Shaping a nanobody against a RidA family protein

The starting design is a 120-residue nanobody that lies against a helical stretch and a neighboring strand of its target, a RidA family protein from Actinomycetes. The structures here are computed, not measured, and so is every conclusion about binding.

Target sequence: MALSLDNLEAVLGEAGMSLAHLVRLNVCTTDVDLLLPHYGVPAARLAAAGVAPATTMLGVTRLAIPGRLVELEGTAAA

Starting nanobody: QVQLQESGGGLVQAGGSLRLSCAASGSDISNYYVGWYRQAPGKQRELLASINPDGSALYADSVKDRFTISRDNAKNTVYLQINSLKPEDTAVYYCNSFRFDYNRILPPYWGQGTQVTVSS

Predicted starting complex, target first:
């Protein structure tokens, strides 16, 4: 399992922004205990970019796509 | 506030073993998730193992047969036993601990890392 900021970074790049513009990050998962240690990887990337978005992790019963463990939602500001 | 210090790294020949330590101070980490990660030059930091407050452990598939994570709450320390080491395991090894404000994940505490170098 991989918890990666790559797709979010690509979308931000299309808007002329980067990870440094993130102000909020929501992490929705069907298994908090399993997922939480995997957040350490993106957390290290965010620290290297000099940004600490307000981050909330929530456990949900299911995600819209069957079998999906995690979904990320970011909010950025220039 | 938690401060973490990794130790136990060093130079070791392929096939060897090391025990890494993640010593915490400033707060009791028995109720925190603690993870071990590594980062080789030019690569992203990767998760190796984690231990939750109840002692349950999670391992990356790439290391699950060779690495063991454990927690000693009396010493406020989390260990990573790394066996059957390969040159590909050469990296800086980091530990972290996660803190929460209700459902919000605060930025994790990281140690400064300990170098593991595996020679052939």
């Amino acid at each position: 399992m991989a918890l990666s900021l790559d797709n979010l970074e690509a979308v931000l790049g299309e808007a002329g922004m980067s990870l440094a513009h993130l102000v909020r990050l929501n992490v929705c998962t069907t298994d908090v205990d399993l997922l939480l240690p995997h957040y350490g990887v993106p957390a290290a990337r965010l620290a290297a970019a000099g940004v600490a978005p307000a981050t909330t992790m929530l456990g949900v019963t299911r995600l819209a796509i069957p079998g999906r463990l995690v979904e990320l939602e970011g909010t950025a500001a220039a | 506030q938690v401060q973490l210090q990794e130790s136990g790294g060093g130079l070791v020949q392929a096939g060897g073993s090391l025990r890494l330590s993640c010593a915490a101070s400033g707060s009791d980490i028995s109720n925190y998730y603690v993870g071990w990660y590594r980062q080789a030059p030019g690569k992203q930091r990767e998760l190796l193992a984690s231990i939750n407050p109840d002692g349950s452990a999670l391992y990356a598939d790439s290391v699950k047969d060779r690495f063991t994570i454990s927690r000693d709450n009396a010493k406020n320390t989390v260990y990573l036993q790394i066996n059957s080491l390969k040159p590909e395991d050469t990296a800086v090894y980091y530990c972290n601990s996660f803190r929460f404000d209700y459902n919000r994940i605060l930025p994790p505490y990281w140690g400064q890392g300990t170098q593991v170098t595996v020679s052939s």

Numbering is sequential along each chain, not by an antibody scheme. The binder's Y33, Y37, L47, S50, F98 and F100 gather around the target's helical residues L36 to V41. In CDR3, binder N103 and I105 form backbone hydrogen bonds with the target strand at M57 and T55. Each trial alters the working design, the best so far, and every substitution is in the binder.

Problem. What does Y33->A/F100->Y do across CDR1 and CDR3?

Solution. It is expected to hurt, and the model finds no reliable placement. Both original rings touch target L36, and Y33 also hydrogen-bonds to target D33. Alanine can supply neither ring nor hydroxyl, but the pair does not isolate a cause.

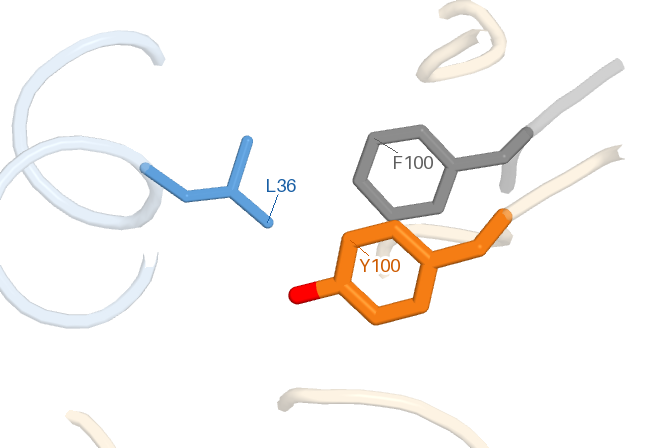
F100->Y is laid onto the earlier pose near target L36, with the old side chain gray, the new one orange and target residues blue. Only one of the repeated predictions is pictured each time, with dashes for its possible hydrogen bonds; a bond that most other predictions lack is treated as absent in the text.

Problem. How does P107->L in CDR3 fare?

Solution. The prediction is about the same. Proline only grazes target A52, while leucine rests against target A43 and A52. Binder I105 loses its side-chain contact with target T55, which may offset the addition.

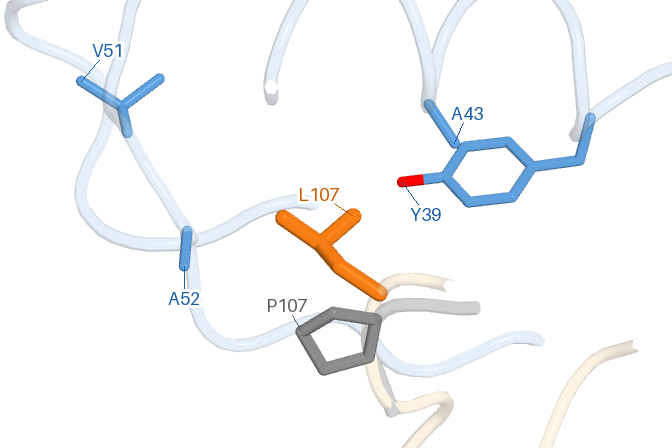
P107->L is shown with target Y39, A43, V51 and A52.

Problem. What follows from F98->L/I105->T, both in CDR3?

Solution. This is a predicted loss, with no dependable pose. F98 lies against target L36, Y39 and G40, and I105 against target L36, Y39, T55 and M57. Shrinking both plausibly leaves this largely nonpolar surface poorly covered.

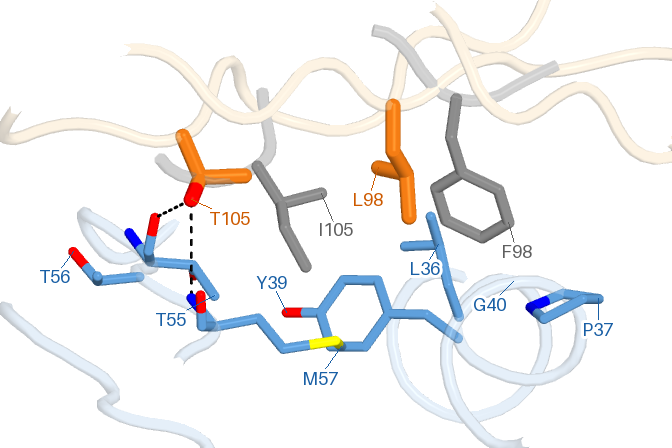
F98->L/I105->T is shown with target L36, Y39, G40, T55 and M57.

Problem. And if the pair is N103->A/I105->T?

Solution. The calculation disfavors it and cannot settle on a complex. These residues hold CDR3 to the target strand, with N103 also touching target L58. Alanine and threonine could still make backbone bonds, so the side chains are the likelier cause.

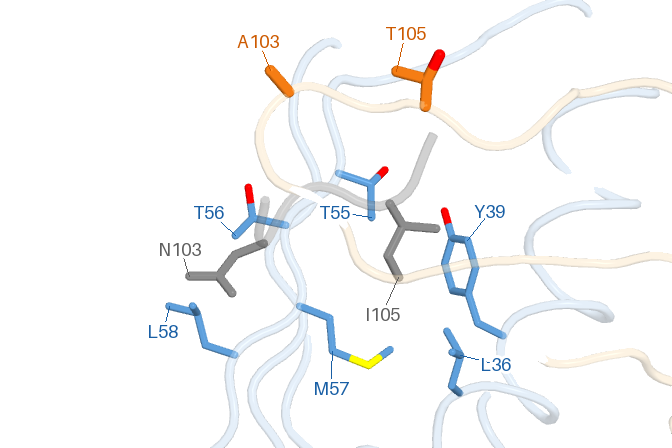
N103->A/I105->T is laid onto the earlier pose near target T55, M57 and L58.

Problem. What does I105->T do alone?

Solution. It is predicted to weaken binding, again leaving the pose uncertain. Threonine is branched like isoleucine but smaller and polar, probably a poor match for target L36, Y39 and M57. It could account for both preceding losses, though its partners are not thereby cleared.

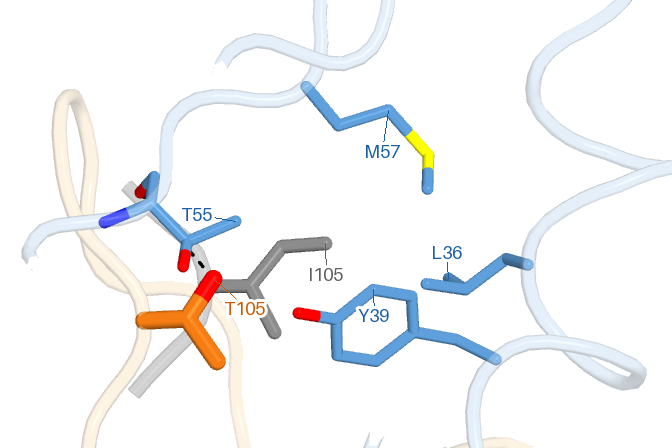
I105->T is shown with target L36, Y39, T55 and M57.

Problem. What comes of P108->A in CDR3?

Solution. Predicted binding is essentially unchanged, although the pose shifts. Proline touches target A43, and alanine also meets target G40 and A44. Binder N96 gains a hydrogen bond to the target G40 backbone as Y37 loses its bond to target P37, and the backbone bond to target T55 passes from I105 to N103. The exchanges seem to balance.

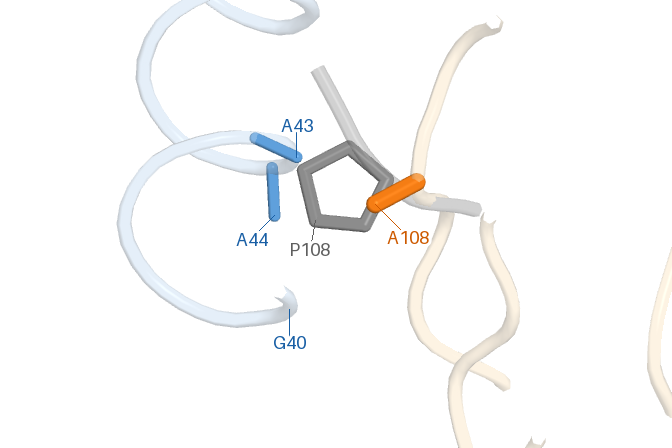
P108->A is shown with target G40, A43 and A44, the old binder laid onto the new pose.

Problem. How does the interface respond to I105->R?

Solution. The design is less likely to bind, by the model, and has no trustworthy pose. Arginine puts a long, charged chain where isoleucine meets target L36, Y39 and M57. Together with threonine, it suggests that this spot prefers a compact hydrophobic group.

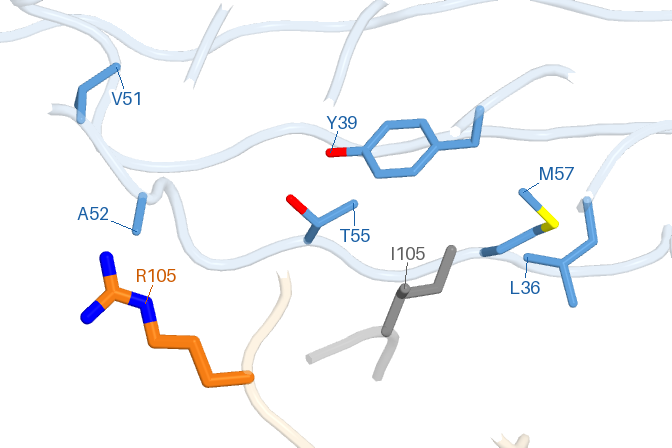
I105->R is laid onto the earlier pose near target L36, Y39, T55 and M57.

Problem. What happens with F100->Y/N103->G?

Solution. A large predicted gain makes this the working design. F100 touches only target L36, whereas Y100 spans target V32, L36 and M57 and hydrogen-bonds to the M57 backbone. G103 keeps its own backbone bond to M57 but gives up target L58. Binder S50 gains a bond to the target P37 backbone, and Y37 moves its bond from P37 to G40.

Tyrosine may tie helix to strand while glycine eases the loop's turn. Neither earns sole credit, and the same tyrosine accompanied a loss when paired with Y33->A.

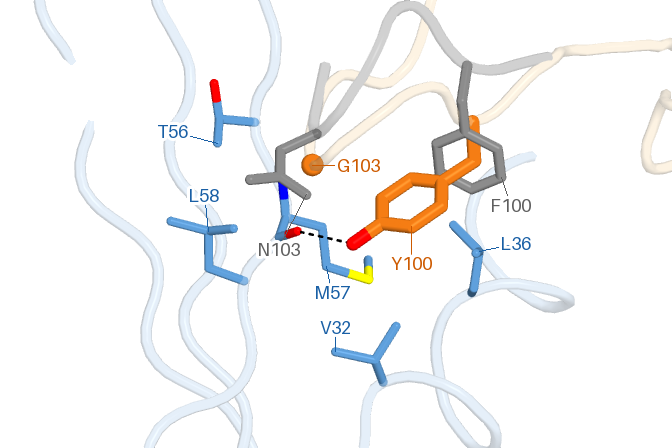
F100->Y/N103->G is shown with target V32, L36, T56, M57 and L58.

Problem. What is the effect of V34->L/F98->Y, in CDR1 and CDR3?

Solution. The pair is expected to help, and both substitutions are carried forward. Binder position 34 has no lasting target contact before or after. F98 touches target L36 and Y39, while Y98 stays against Y39 and hydrogen-bonds to the backbone of target L36, P37 and Y39. Binder L47 loses target H38. A hydroxyl engaging the helix backbone is the natural explanation, though it is not tested alone.

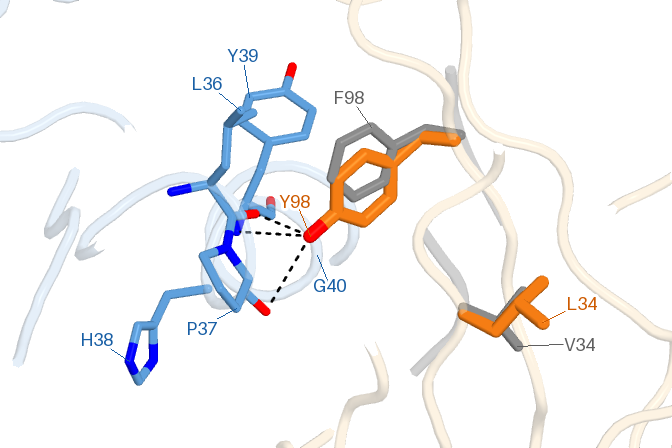
V34->L/F98->Y is shown with target L36, P37, H38, Y39 and G40.

Problem. How does CDR3 take G103->Y/P108->Y?

Solution. The calculation strongly disfavors it. Y103 keeps the backbone bond to target M57 and adds contact with target L58. Y108 extends beyond target A43 to Y39 and G40, bonding to the G40 backbone. Yet binder Y98 loses its bond to target Y39, and W110 loses target A43. The new rings may be crowding better-placed neighbors.

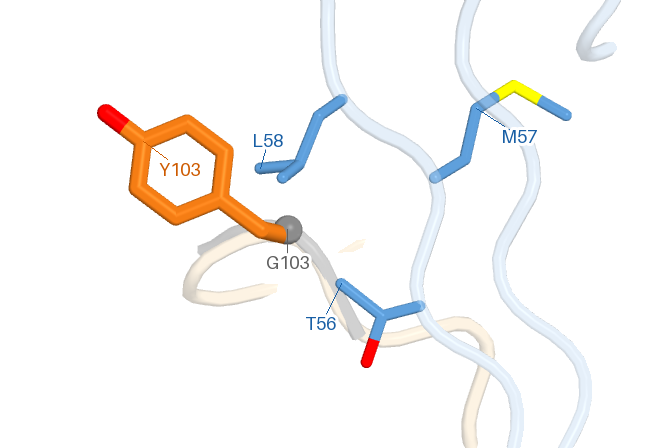
G103->Y is shown with target T56, M57 and L58.

Problem. What about S56->G in CDR2?

Solution. The model sees little difference. Neither residue makes lasting contact with the target. Binder Y37 loses its bond to target G40, with no evident cost.

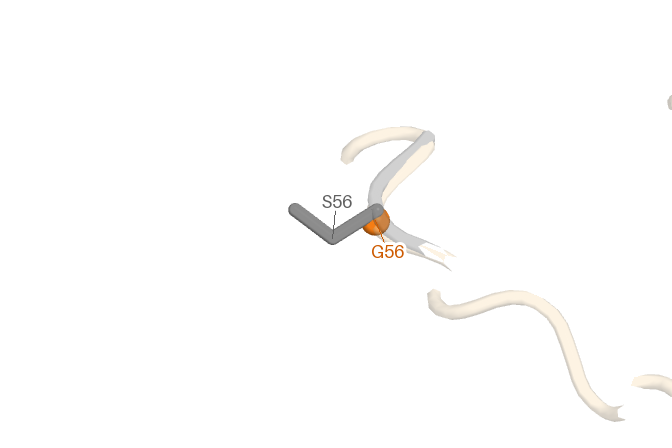
S56->G is shown, with no target residue close enough to draw.

Problem. Where does Y100->K lead?

Solution. It is expected to hurt badly, and no reliable pose emerges. Lysine replaces the ring that covers target V32, L36 and M57 and the hydroxyl suited to the M57 backbone. A flexible, charged chain probably serves this hydrophobic patch poorly, even with target D33 nearby.

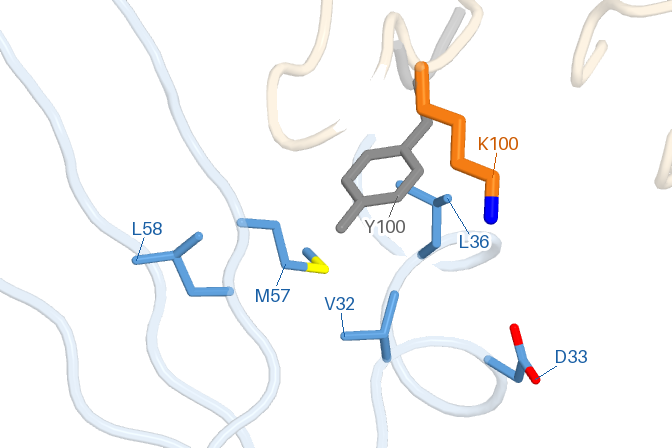
Y100->K is shown with target V32, D33, L36, M57 and L58.

Problem. What does Y98->S/P108->K bring?

Solution. The result is a large predicted loss, with the placement unresolved. Serine has a hydroxyl, but probably lacks the reach of Y98 toward the backbone of target L36, P37 and Y39. Lysine also puts a charge where proline meets target A43, so either change could contribute.

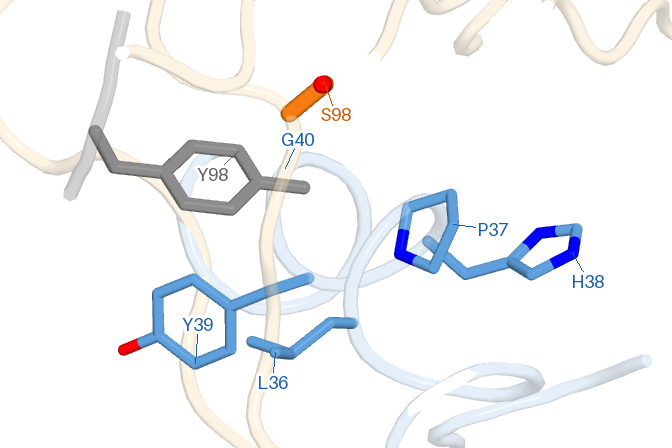
Y98->S is laid onto the earlier pose near target L36 to G40.

Problem. How does P108->L compare?

Solution. It is predicted to weaken binding. Leucine keeps target A43 and adds Y39, but binder Y98 loses its bond to the Y39 backbone, as it does in the variant with Y108. Since alanine was tolerated in an earlier design, bulk seems to matter more here than proline itself.

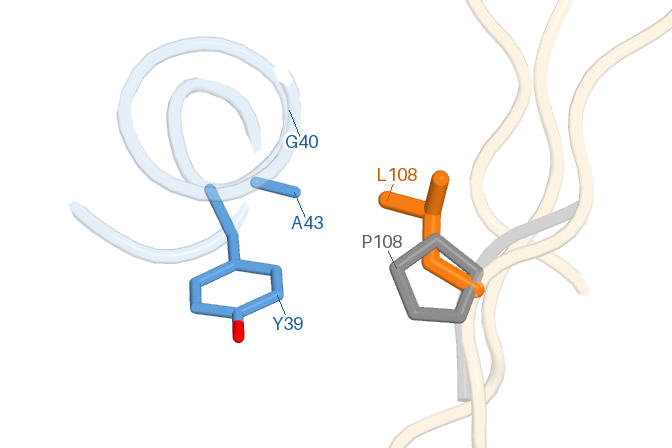
P108->L is shown with target Y39, G40 and A43.

Problem. What does L58->S in CDR2 change?

Solution. The binder becomes less likely to bind, by the model. In the working design, its leucine sits against target P37 and H38, whereas serine only brushes H38. Binder S50 also loses its bond to the P37 backbone, suggesting that the leucine both covers these rings and steadies CDR2.

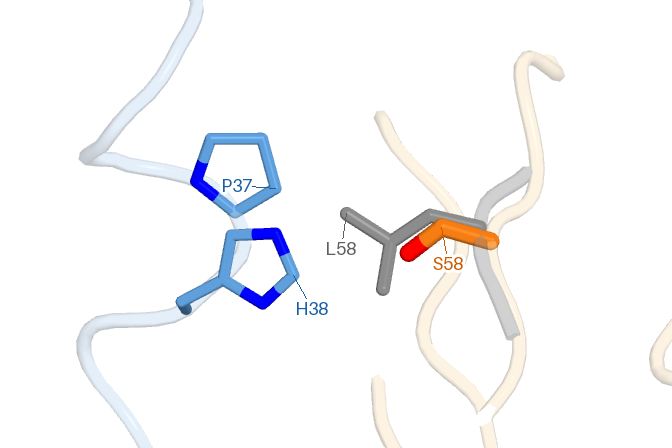
Binder L58->S is shown with target P37 and H38.

Problem. What follows from G103->D/I105->Y along the target strand?

Solution. Predicted binding falls sharply, and no pose can be trusted. Aspartate adds charge beside the backbone bond to target M57, and tyrosine may be too large for isoleucine's place between target Y39 and T55. Their effects cannot be separated.

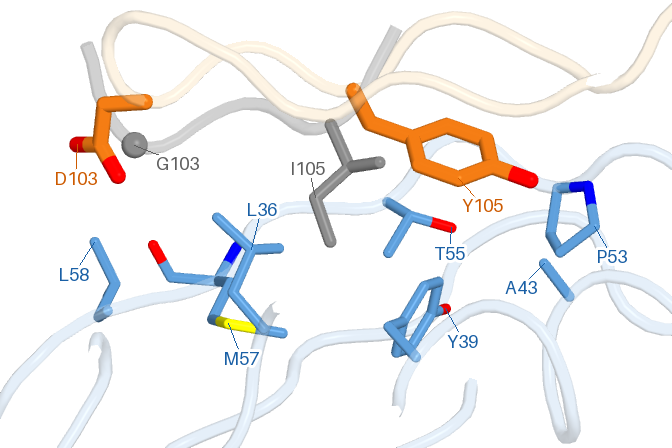
G103->D/I105->Y is shown with target L36, Y39, T55, M57 and L58.

Problem. What does P107->E do?

Solution. The calculation favors it, and it joins the working design. Neither residue holds a steady target contact in this pose. Binder Y33 loses target P37, and I105 loses target L36 and M57, so the contacts do not explain the gain.

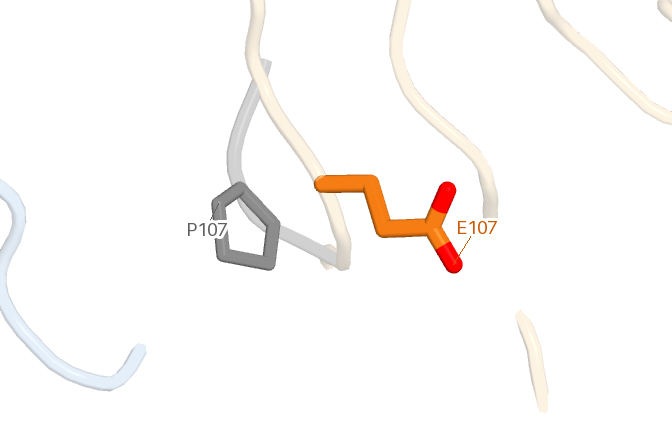
P107->E is shown, with no target residue close enough to draw.

Problem. How does Y33->F/G103->S fare?

Solution. The prediction hardly moves, so the working design stays. F33 touches target L36 just as tyrosine does. S103 keeps the backbone bond to target M57 and adds target L58, while binder Y37 gains a bond to the target V41 backbone. Neither the hydroxyl at 33 nor glycine at 103 appears essential.

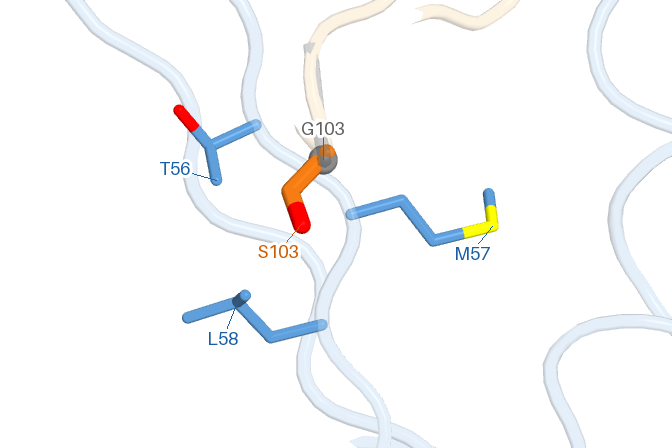
G103->S is shown with target T56, M57 and L58.

Problem. What is the outcome of L58->F/Y98->G?

Solution. It is predicted to weaken binding greatly, leaving no credible pose. Glycine removes the side chain that lies against target Y39 and bonds to the helix backbone. That is a plausible cause, though phenylalanine may also fit poorly against target P37 and H38.

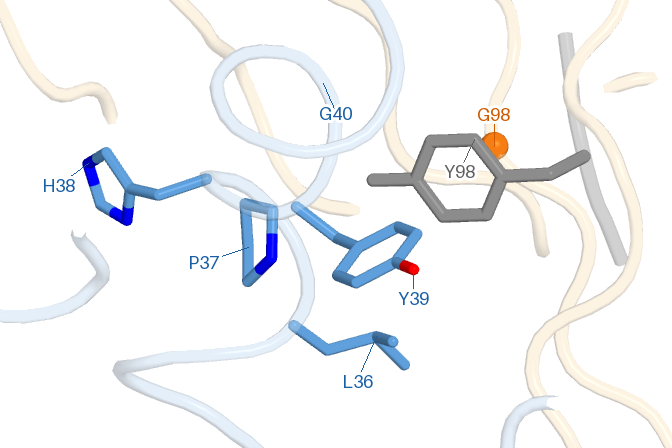
Y98->G is shown with target L36 to G40.

The best design overall carries V34->L/F98->Y/F100->Y/N103->G/P107->E. It is far more likely to bind than the start, by the model, and its interface is predicted with confidence.

Final nanobody: QVQLQESGGGLVQAGGSLRLSCAASGSDISNYYLGWYRQAPGKQRELLASINPDGSALYADSVKDRFTISRDNAKNTVYLQINSLKPEDTAVYYCNSYRYDYGRILEPYWGQGTQVTVSS

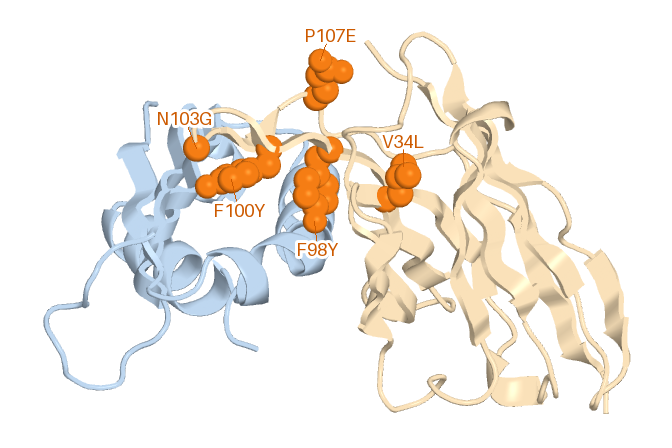
The whole final complex shows the target in pale blue, the binder in pale orange and the side chains that differ from the start as orange spheres.

Against this target, the predictions favor rings that cover nonpolar surface while offering a hydroxyl to the backbone: binder Y98 at target L36 to Y39, and Y100 between target V32, L36 and M57. Along the target strand they favor backbone pairing, with glycine or serine at binder 103 and isoleucine at 105. Around this core, they favor an aromatic residue at binder 33 against target L36 and leucine at 58 against target P37 and H38, supported by binder Y37, S50 and W110 along the helix. Glutamate at binder 107 is favored for reasons the contacts leave open.

The predictions disfavor charge at binder 100, polar or charged replacements at 105, a small polar residue at 58, bulk at 108, and variants that strip the ring from 98. Added contacts are not favored for their own sake, especially when they come at the expense of Y98's hold on the helix.